Nanobody substitutions against a TatD DNase family protein

The binder covers a surface where the N-terminal loop of the target, a TatD DNase family protein from Actinomycetes, lies beside helices near its C-terminus. This patch mixes small nonpolar residues with aromatic rings and charged side chains.

Target sequence: MIGSALPALDTHAHIAPDVTSKQIAALGQSVTFAMTRSLQEARQISSRRDPALVWGVGVHPGVPAARDGWNSRQFTELLGSFALVGEIGLDRRGGDLTRQRSIFRELLNIVQSEPLLVSIHSTGATSEVVEYLHNADMRGAILHWFNGDSDDISGALEIDAYFSVNAAMSEDQLRLLPPERVLTETDFPSRKVRARKPADTQRIEQLLSQVWGQTPEEVRARVWWNLRTLCETSGAIDRLPEPIADTLLYL

Starting nanobody (VHH): EVQLVESGGGVVQPGGSLRLSCAASGFSISRSIMYWYRQAAGIERELIASIGRRDFTEYVDSVKGRFTISRDNSENTMYLQMNSLRAEDTGLYYCAALIWRQLGGGRVNIRMYWGQGTLVTVSS

Computed backbone of the complex, before any changes:
């Protein structure tokens, strides 16, 4: 299947730290934001140079080992190698919410001064995450799989947040989001989204096509333009892999 | 006013060649993504080739190696060179353009524009 001249864009997926160049090439013409779940995982990939991936440094709030491995000094040292912080946030199902909040506050304090993209998890804690972001001087916030109501959305827009959406979200949820703030994702390998691989964004693009009344090509172009705007206003464009930055600059 | 006008269609024998043209006006093709679609009878219009701003090209598998998309920015015209034509290549060929228009206040309109099509018939 031929896409537009623009690559498929997946702004939230999980890719194994030992992924090979052949496996990445098999994703086709695509750009994927690859989340890490812990500082240990981020260190494993910190020296990689993958032209089609933007790796993130993350501390997944729902993963006890990630919380146990949290170290603010180590995180700060890693940041210089990354354009993306992700996945971070709050997960009410993940236990030890006091520890999660402590880590999230420290993370936000460190990243708010940096020209970075930040992918934020909020399972069961959407309103609380938005409140934390209001207290930070954030640039580059991306609310991953956002399930907030209209009040939560209004709060997120006040801090210039973007929303990465996937095919598991309903049309009603998608209609609440302003199209100029939407990015696409798969959350691969999520069983709810059921993407066959990272960057398998056809289903969410088709769903957005229906919701926006635009062609899938127009949807992908909108999403890429949204990413360009986000990268320019956050300053993250200067840290992206060159082929990805080139794609944004020539829009 | 954006306008796309296809030409070059016709009747050709299997194995033959045709060159389609898409003359554009009202915008610069150098600043858009350009496409060729085709529509066979009773089938939805399908994308067959595209060319991006930096002349990145993509093709569906069924035409890869036989068709070549190109453009001449000084003439504001896109082309599709079709070689080794087969009966299944018969159809109405459309040129299309994806255009970004800034609206002020940081807003942008993103719209697909279409030509009226040119007929290609591959037959003995």

All structures and outcomes here are computed predictions about the interface, with no experiment behind them. Residues are numbered sequentially along each chain, not by an antibody scheme. Each step is compared with the parent sequence, meaning the best design so far.

1. What does p.Trp100Ile do in CDR3? The variant is far superior by the score and becomes the parent sequence. Tryptophan lies against the target's Leu6, Ala221 and Trp225, whereas isoleucine keeps only Trp225. The binder's Gln102 now also meets that ring, while its Arg54 loses a salt bridge to target Asp246. Since the design improves despite these losses, the smaller side chain may let the loop settle more comfortably against the helix.

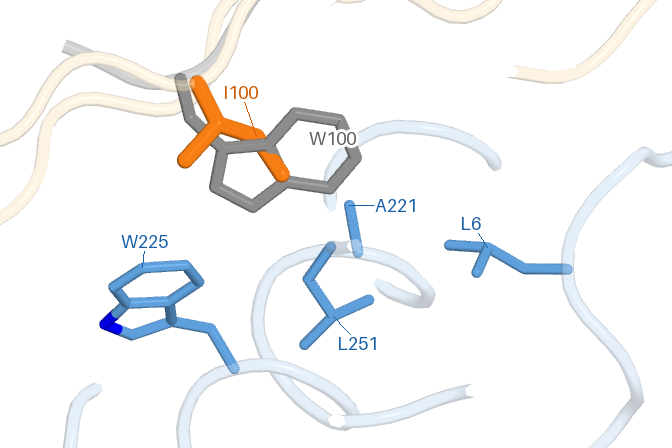
The p.Trp100Ile site, with the old side chain gray, the new one orange, and target Leu6, Ala221, Trp225 and Leu251 blue. Throughout, dashed lines are the polar contacts of just the one model drawn; the text follows the consensus of the predictions, so the two can differ.

2. With Ile100 in place, how does p.Val108Glu fare? It is far inferior by the score, so valine stays. This CDR3 valine rests against target Trp225 and hydrogen-bonds through its backbone to target Arg222. With glutamate, the binder cannot be placed reliably, perhaps because a charged group is costly to bury beside the ring.

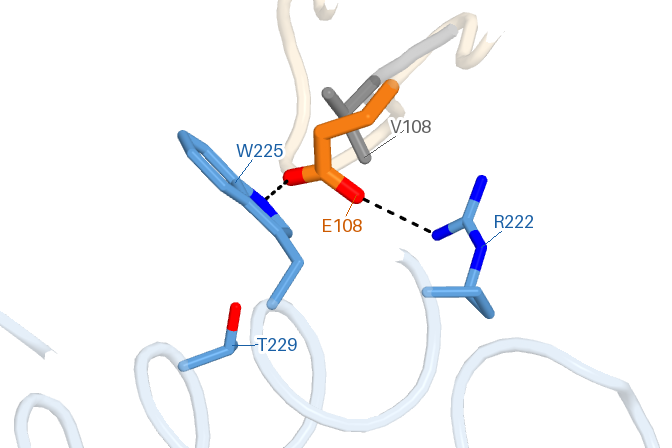
The p.Val108Glu site with target Arg222, Trp225 and Thr229.

3. And p.Val108Leu at the same position? This substitution is inferior by the score and is dropped. Leucine preserves both the backbone bond to target Arg222 and the contact with target Trp225, but the binder's Gln102 no longer touches that tryptophan. The longer side chain may disturb the fit of the surrounding loop.

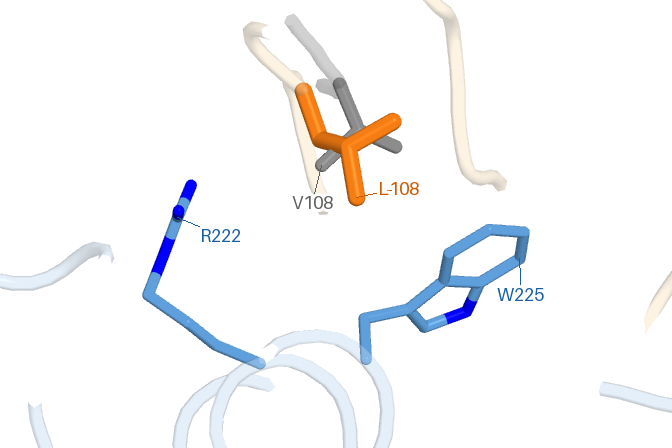
A close view of p.Val108Leu beside target Arg222 and Trp225.

4. What follows from p.Val108Asn? By the score, it is far inferior to the parent sequence. Valine's contacts with target Arg222 and Trp225 give way to an uncertain pose. Both polar replacements cost more than leucine does, which suggests that the site prefers a nonpolar side chain, ideally a compact one.

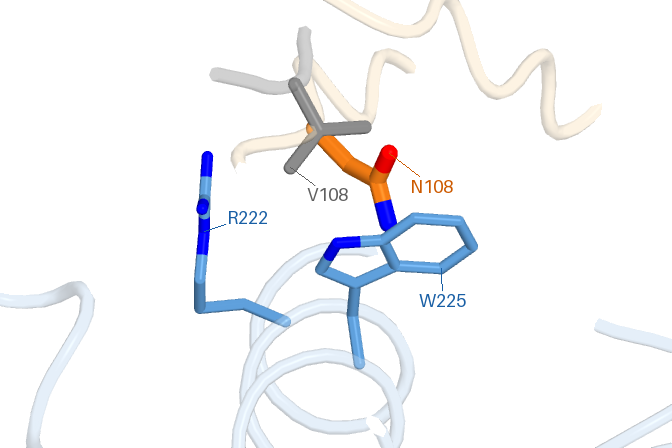
The p.Val108Asn variant laid onto the parent's pose, with target Arg222 and Trp225.

5. How does CDR2 respond to p.Glu58Leu? The result is far inferior by the score. Glu58, which bonds to target Gln29 in the starting design, lies against target Gly3 and Ser4 in the parent sequence. Leucine yields no dependable arrangement, possibly because a hydrocarbon tip is a poor partner for the loop's polar groups.

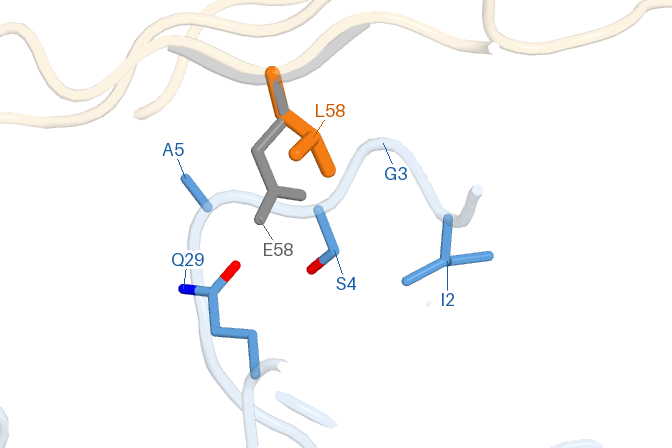
The p.Glu58Leu variant laid onto the parent's pose, near target Gly3, Ser4 and Gln29.

6. What comes of p.Ile33Arg in CDR1? It proves far inferior by the score. Isoleucine makes nonpolar contact with target Ala5 and Leu6, and the arginine variant has no trustworthy pose. A long, charged side chain probably fits this small hydrophobic patch badly.

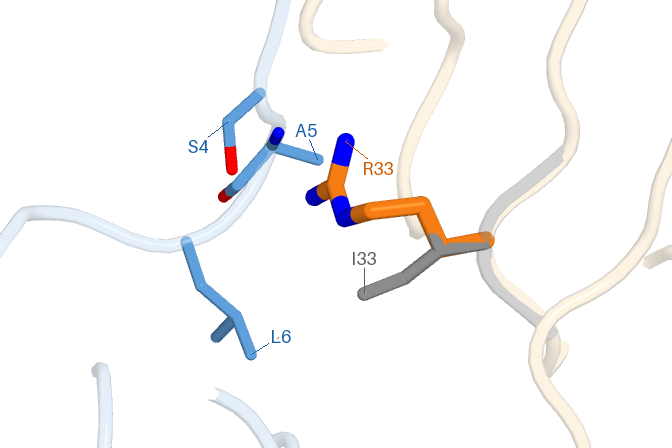
The p.Ile33Arg variant overlaid on the parent's pose, with target Ser4, Ala5 and Leu6.

7. Where does p.Glu58Ile rank? It is far inferior by the score, and glutamate is retained. The parent's contact with target Gly3 and Ser4 has no clear counterpart, since the variant's placement is uncertain. As with leucine, losing glutamate's polar tip or its flexible reach could be responsible.

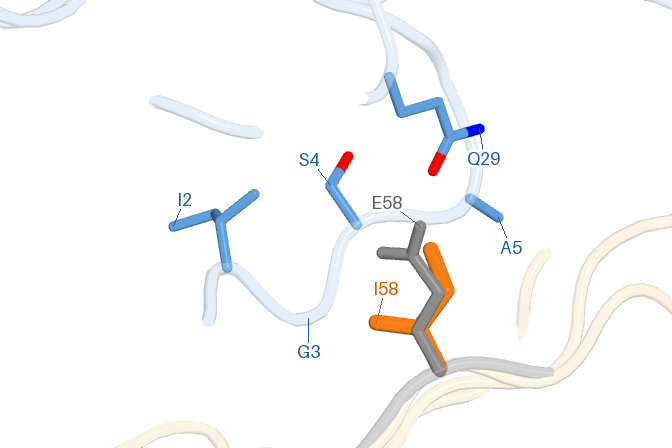
The p.Glu58Ile variant laid onto the parent's pose, beside target Gly3, Ser4 and Gln29.

8. What is the effect of p.Leu98Pro in CDR3? The score marks it as far inferior. Leucine sits against target Glu218 and Ala221, while proline leaves the complex poorly defined. Proline has less reach, restricts the backbone and lacks an amide hydrogen, so it may both remove packing and distort the base of the loop.

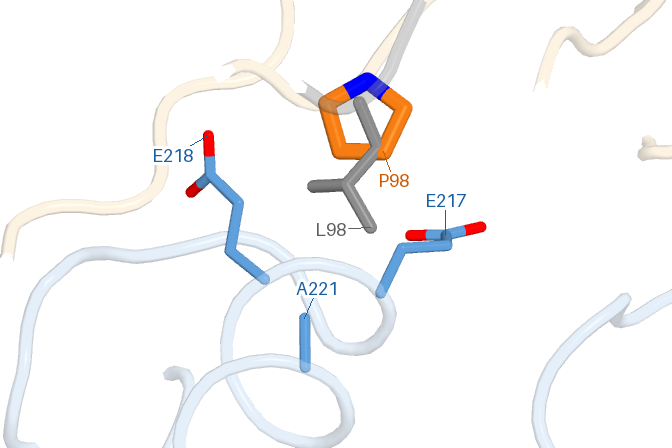
The p.Leu98Pro variant overlaid on the parent's pose, with target Glu217, Glu218 and Ala221.

9. How does p.Gly52Phe in CDR2 compare with the parent sequence? It is far inferior by the score. Glycine only grazes target Ala5, and no reliable pose emerges with phenylalanine. A light contact need not mean spare room: the ring may crowd the target's loop or bend CDR2 out of shape.

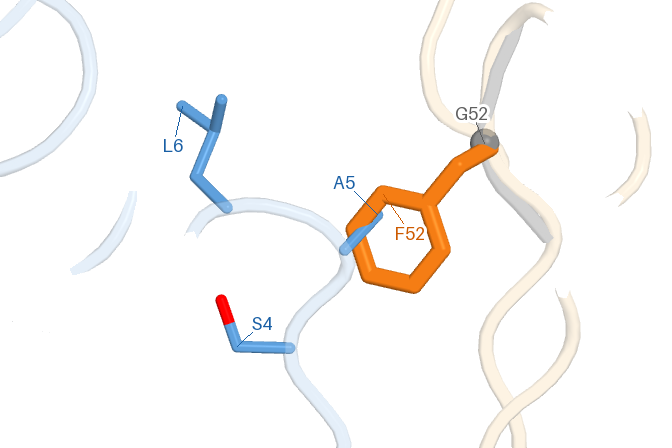
The p.Gly52Phe variant laid onto the parent's pose, near target Ser4, Ala5 and Leu6.

10. What happens next door with p.Arg53Val? The variant is about level by the score, and the parent sequence stays. Arginine touches target Tyr250 and Leu251 and hydrogen-bonds to their backbone, whereas valine keeps only the packing against Tyr250. Those hydrogen bonds apparently add little overall, perhaps because water can satisfy the same groups.

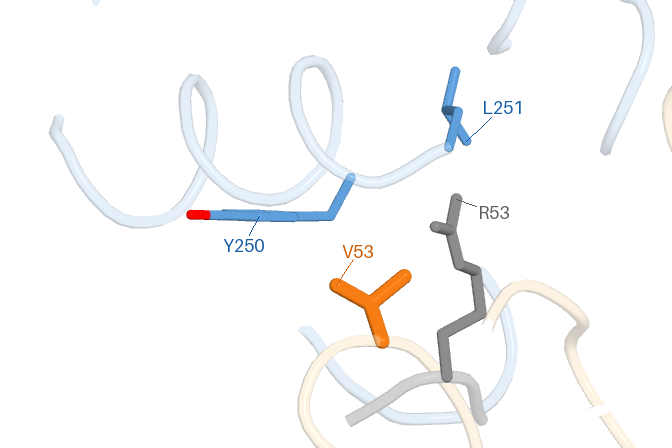
The p.Arg53Val site with target Tyr250 and Leu251.

11. How does p.Met112His turn out in CDR3? By the score, this substitution is far inferior. Methionine lies along target Glu217 and Glu218, with a hydrogen bond from its backbone to the latter. The histidine variant cannot be positioned with confidence. A rigid polar ring may be unable to follow the glutamates' carbon stems as flexible methionine can.

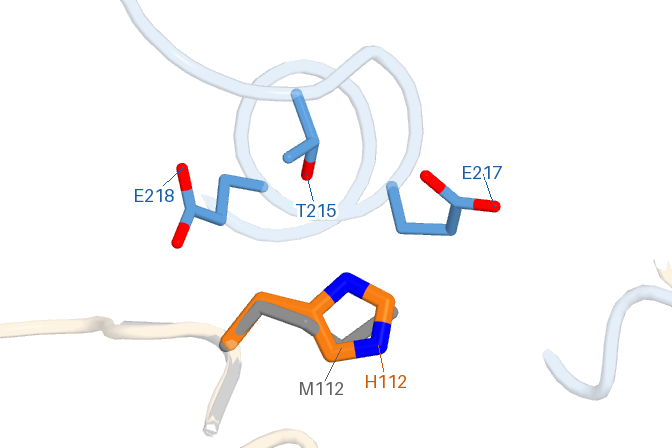
The p.Met112His variant overlaid on the parent's pose, with target Thr215, Glu217 and Glu218.

12. What does p.Ile110Asp bring to the same loop? It gives a design far inferior by the score. Isoleucine covers target Ala221 and Arg222, but aspartate finds no steady partner, and the binder adopts a different pose. Nonpolar packing seems to matter more here than offering the arginine an opposite charge.

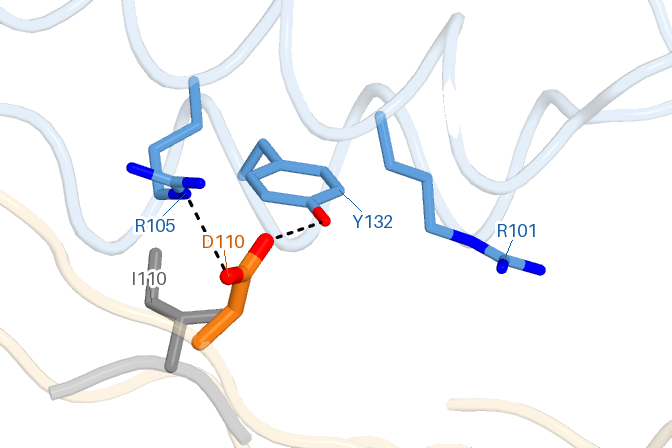
The p.Ile110Asp site, with the old binder laid onto the new pose and target Arg101, Arg105 and Tyr132 drawn.

13. What about p.Leu98Tyr? It comes out far inferior by the score. Leucine's fit against target Glu218 and Ala221 is replaced by a doubtful placement, and tyrosine may simply be too large. Taken with proline, it suggests a need for a medium-sized aliphatic residue that leaves the backbone undisturbed.

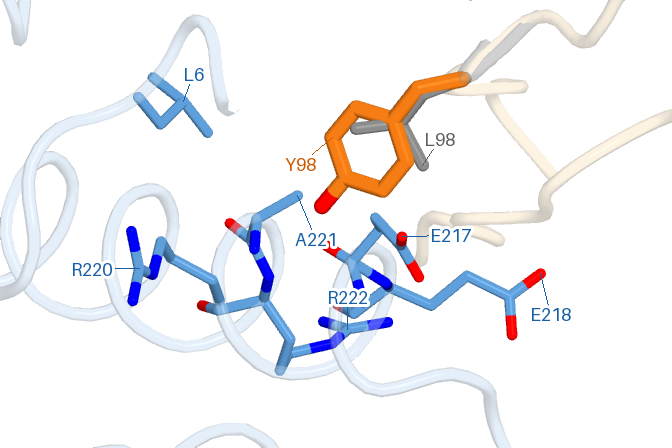
The p.Leu98Tyr variant laid onto the parent's pose, near target Leu6, Glu218, Ala221 and Arg222.

14. How is p.Glu58Thr judged? The score rates it far inferior to the parent sequence. Glutamate reaches target Gly3 and Ser4, whereas threonine gives no convincing pose. Threonine is polar but short and branched, so polarity alone appears insufficient.

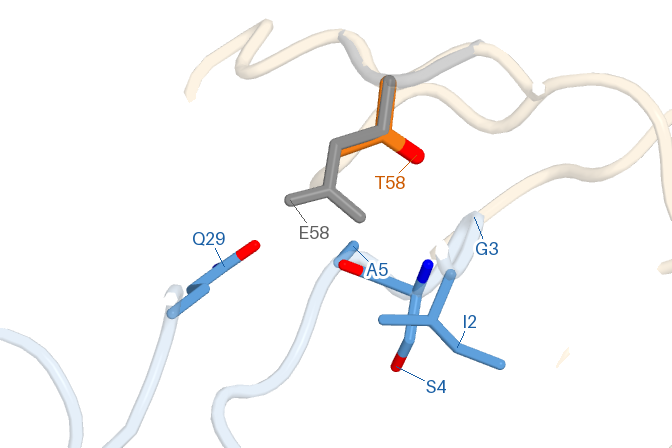
The p.Glu58Thr variant overlaid on the parent's pose, beside target Gly3, Ser4 and Gln29.

15. What does reversing the charge with p.Glu58Arg do? The variant is far inferior by the score. In a changed pose, the residue leaves target Gly3 and Ser4 for another patch of the target, where it forms salt bridges with Asp137 and Asp160, hydrogen-bonds to the backbone of Met138 and Ile159, and leans on Ile159. These attractive contacts do not make up for the move. Across all four replacements, glutamate's combination of length and negative charge seems best suited to the original site, although its contacts do not show why.

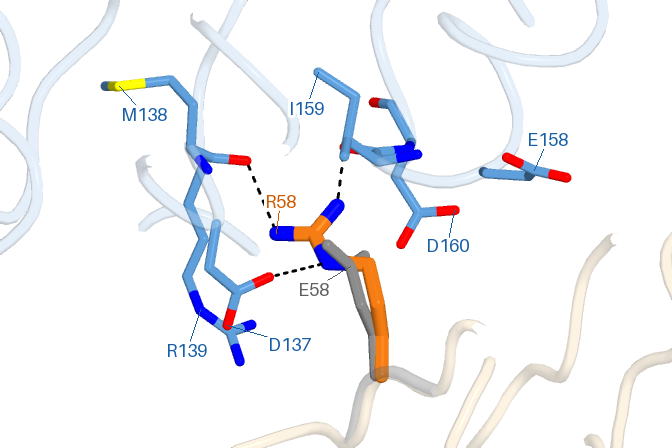
The p.Glu58Arg site, with the old binder laid onto the new pose and target Asp137, Met138, Ile159 and Asp160 drawn.

16. Where does p.Phe56Arg in CDR2 lead? It is far superior by the score and is carried forward. Phenylalanine rests against target Gln29, while arginine hydrogen-bonds to it. Nearby, binder Leu47 gains contact with target Ser4. Target Ala5 loses its contact with binder Ile33, but now touches binder Glu58 and bonds through its backbone to binder Ser50. The benefit plausibly comes from both a polar partner for the glutamine and a resettling of the target's N-terminal loop.

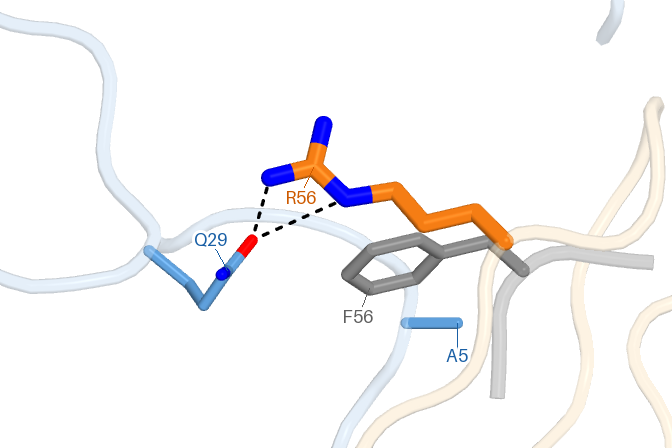
The p.Phe56Arg site with target Ala5 and Gln29.

The best design overall is p.Trp100Ile + p.Phe56Arg. It is far superior to the start by the score, and its interface is predicted with confidence.

Final sequence: EVQLVESGGGVVQPGGSLRLSCAASGFSISRSIMYWYRQAAGIERELIASIGRRDRTEYVDSVKGRFTISRDNSENTMYLQMNSLRAEDTGLYYCAALIIRQLGGGRVNIRMYWGQGTLVTVSS

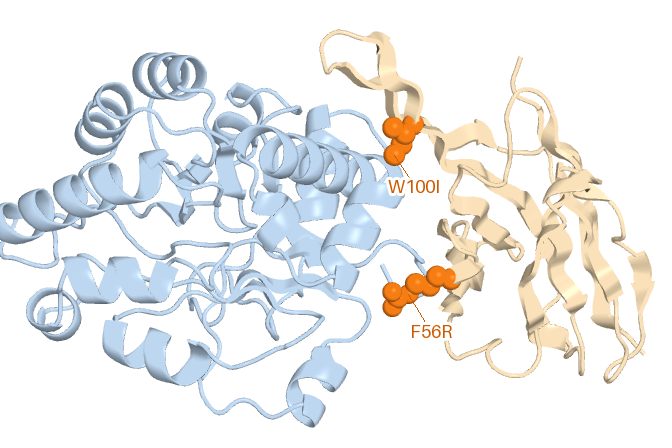
The whole final complex, with the target pale blue, the binder pale orange, and the side chains of p.Trp100Ile + p.Phe56Arg as orange spheres.

What does this target want from a binder? Along the target helix bearing Glu218, Ala221, Arg222 and Trp225, the predictions favor nonpolar, nonaromatic CDR3 side chains: Leu98, Ile100, Val108, Ile110 and Met112. Binder Val108 and Met112 add backbone hydrogen bonds, binder Gln102 helps cover target Trp225, and binder Tyr35 and Tyr37 meet target Glu217.

Around the target's N-terminal loop and Gln29, they favor a binder with hydrogen-bonding Arg56, long acidic Glu58, nonpolar Ile33 and tiny Gly52, supported by Leu47, Ser50 and Val60. Near the target's C-terminus, binder Arg54 again pairs with target Asp246 in the final model, while binder position 53 accepts arginine or valine.

The predictions argue against polar or charged replacements in the binder's nonpolar contacts, bulky rings at positions 52, 98 and 100, proline at 98, extra length at 108, and exchanging Glu58 for a hydrophobic, shorter or positive residue.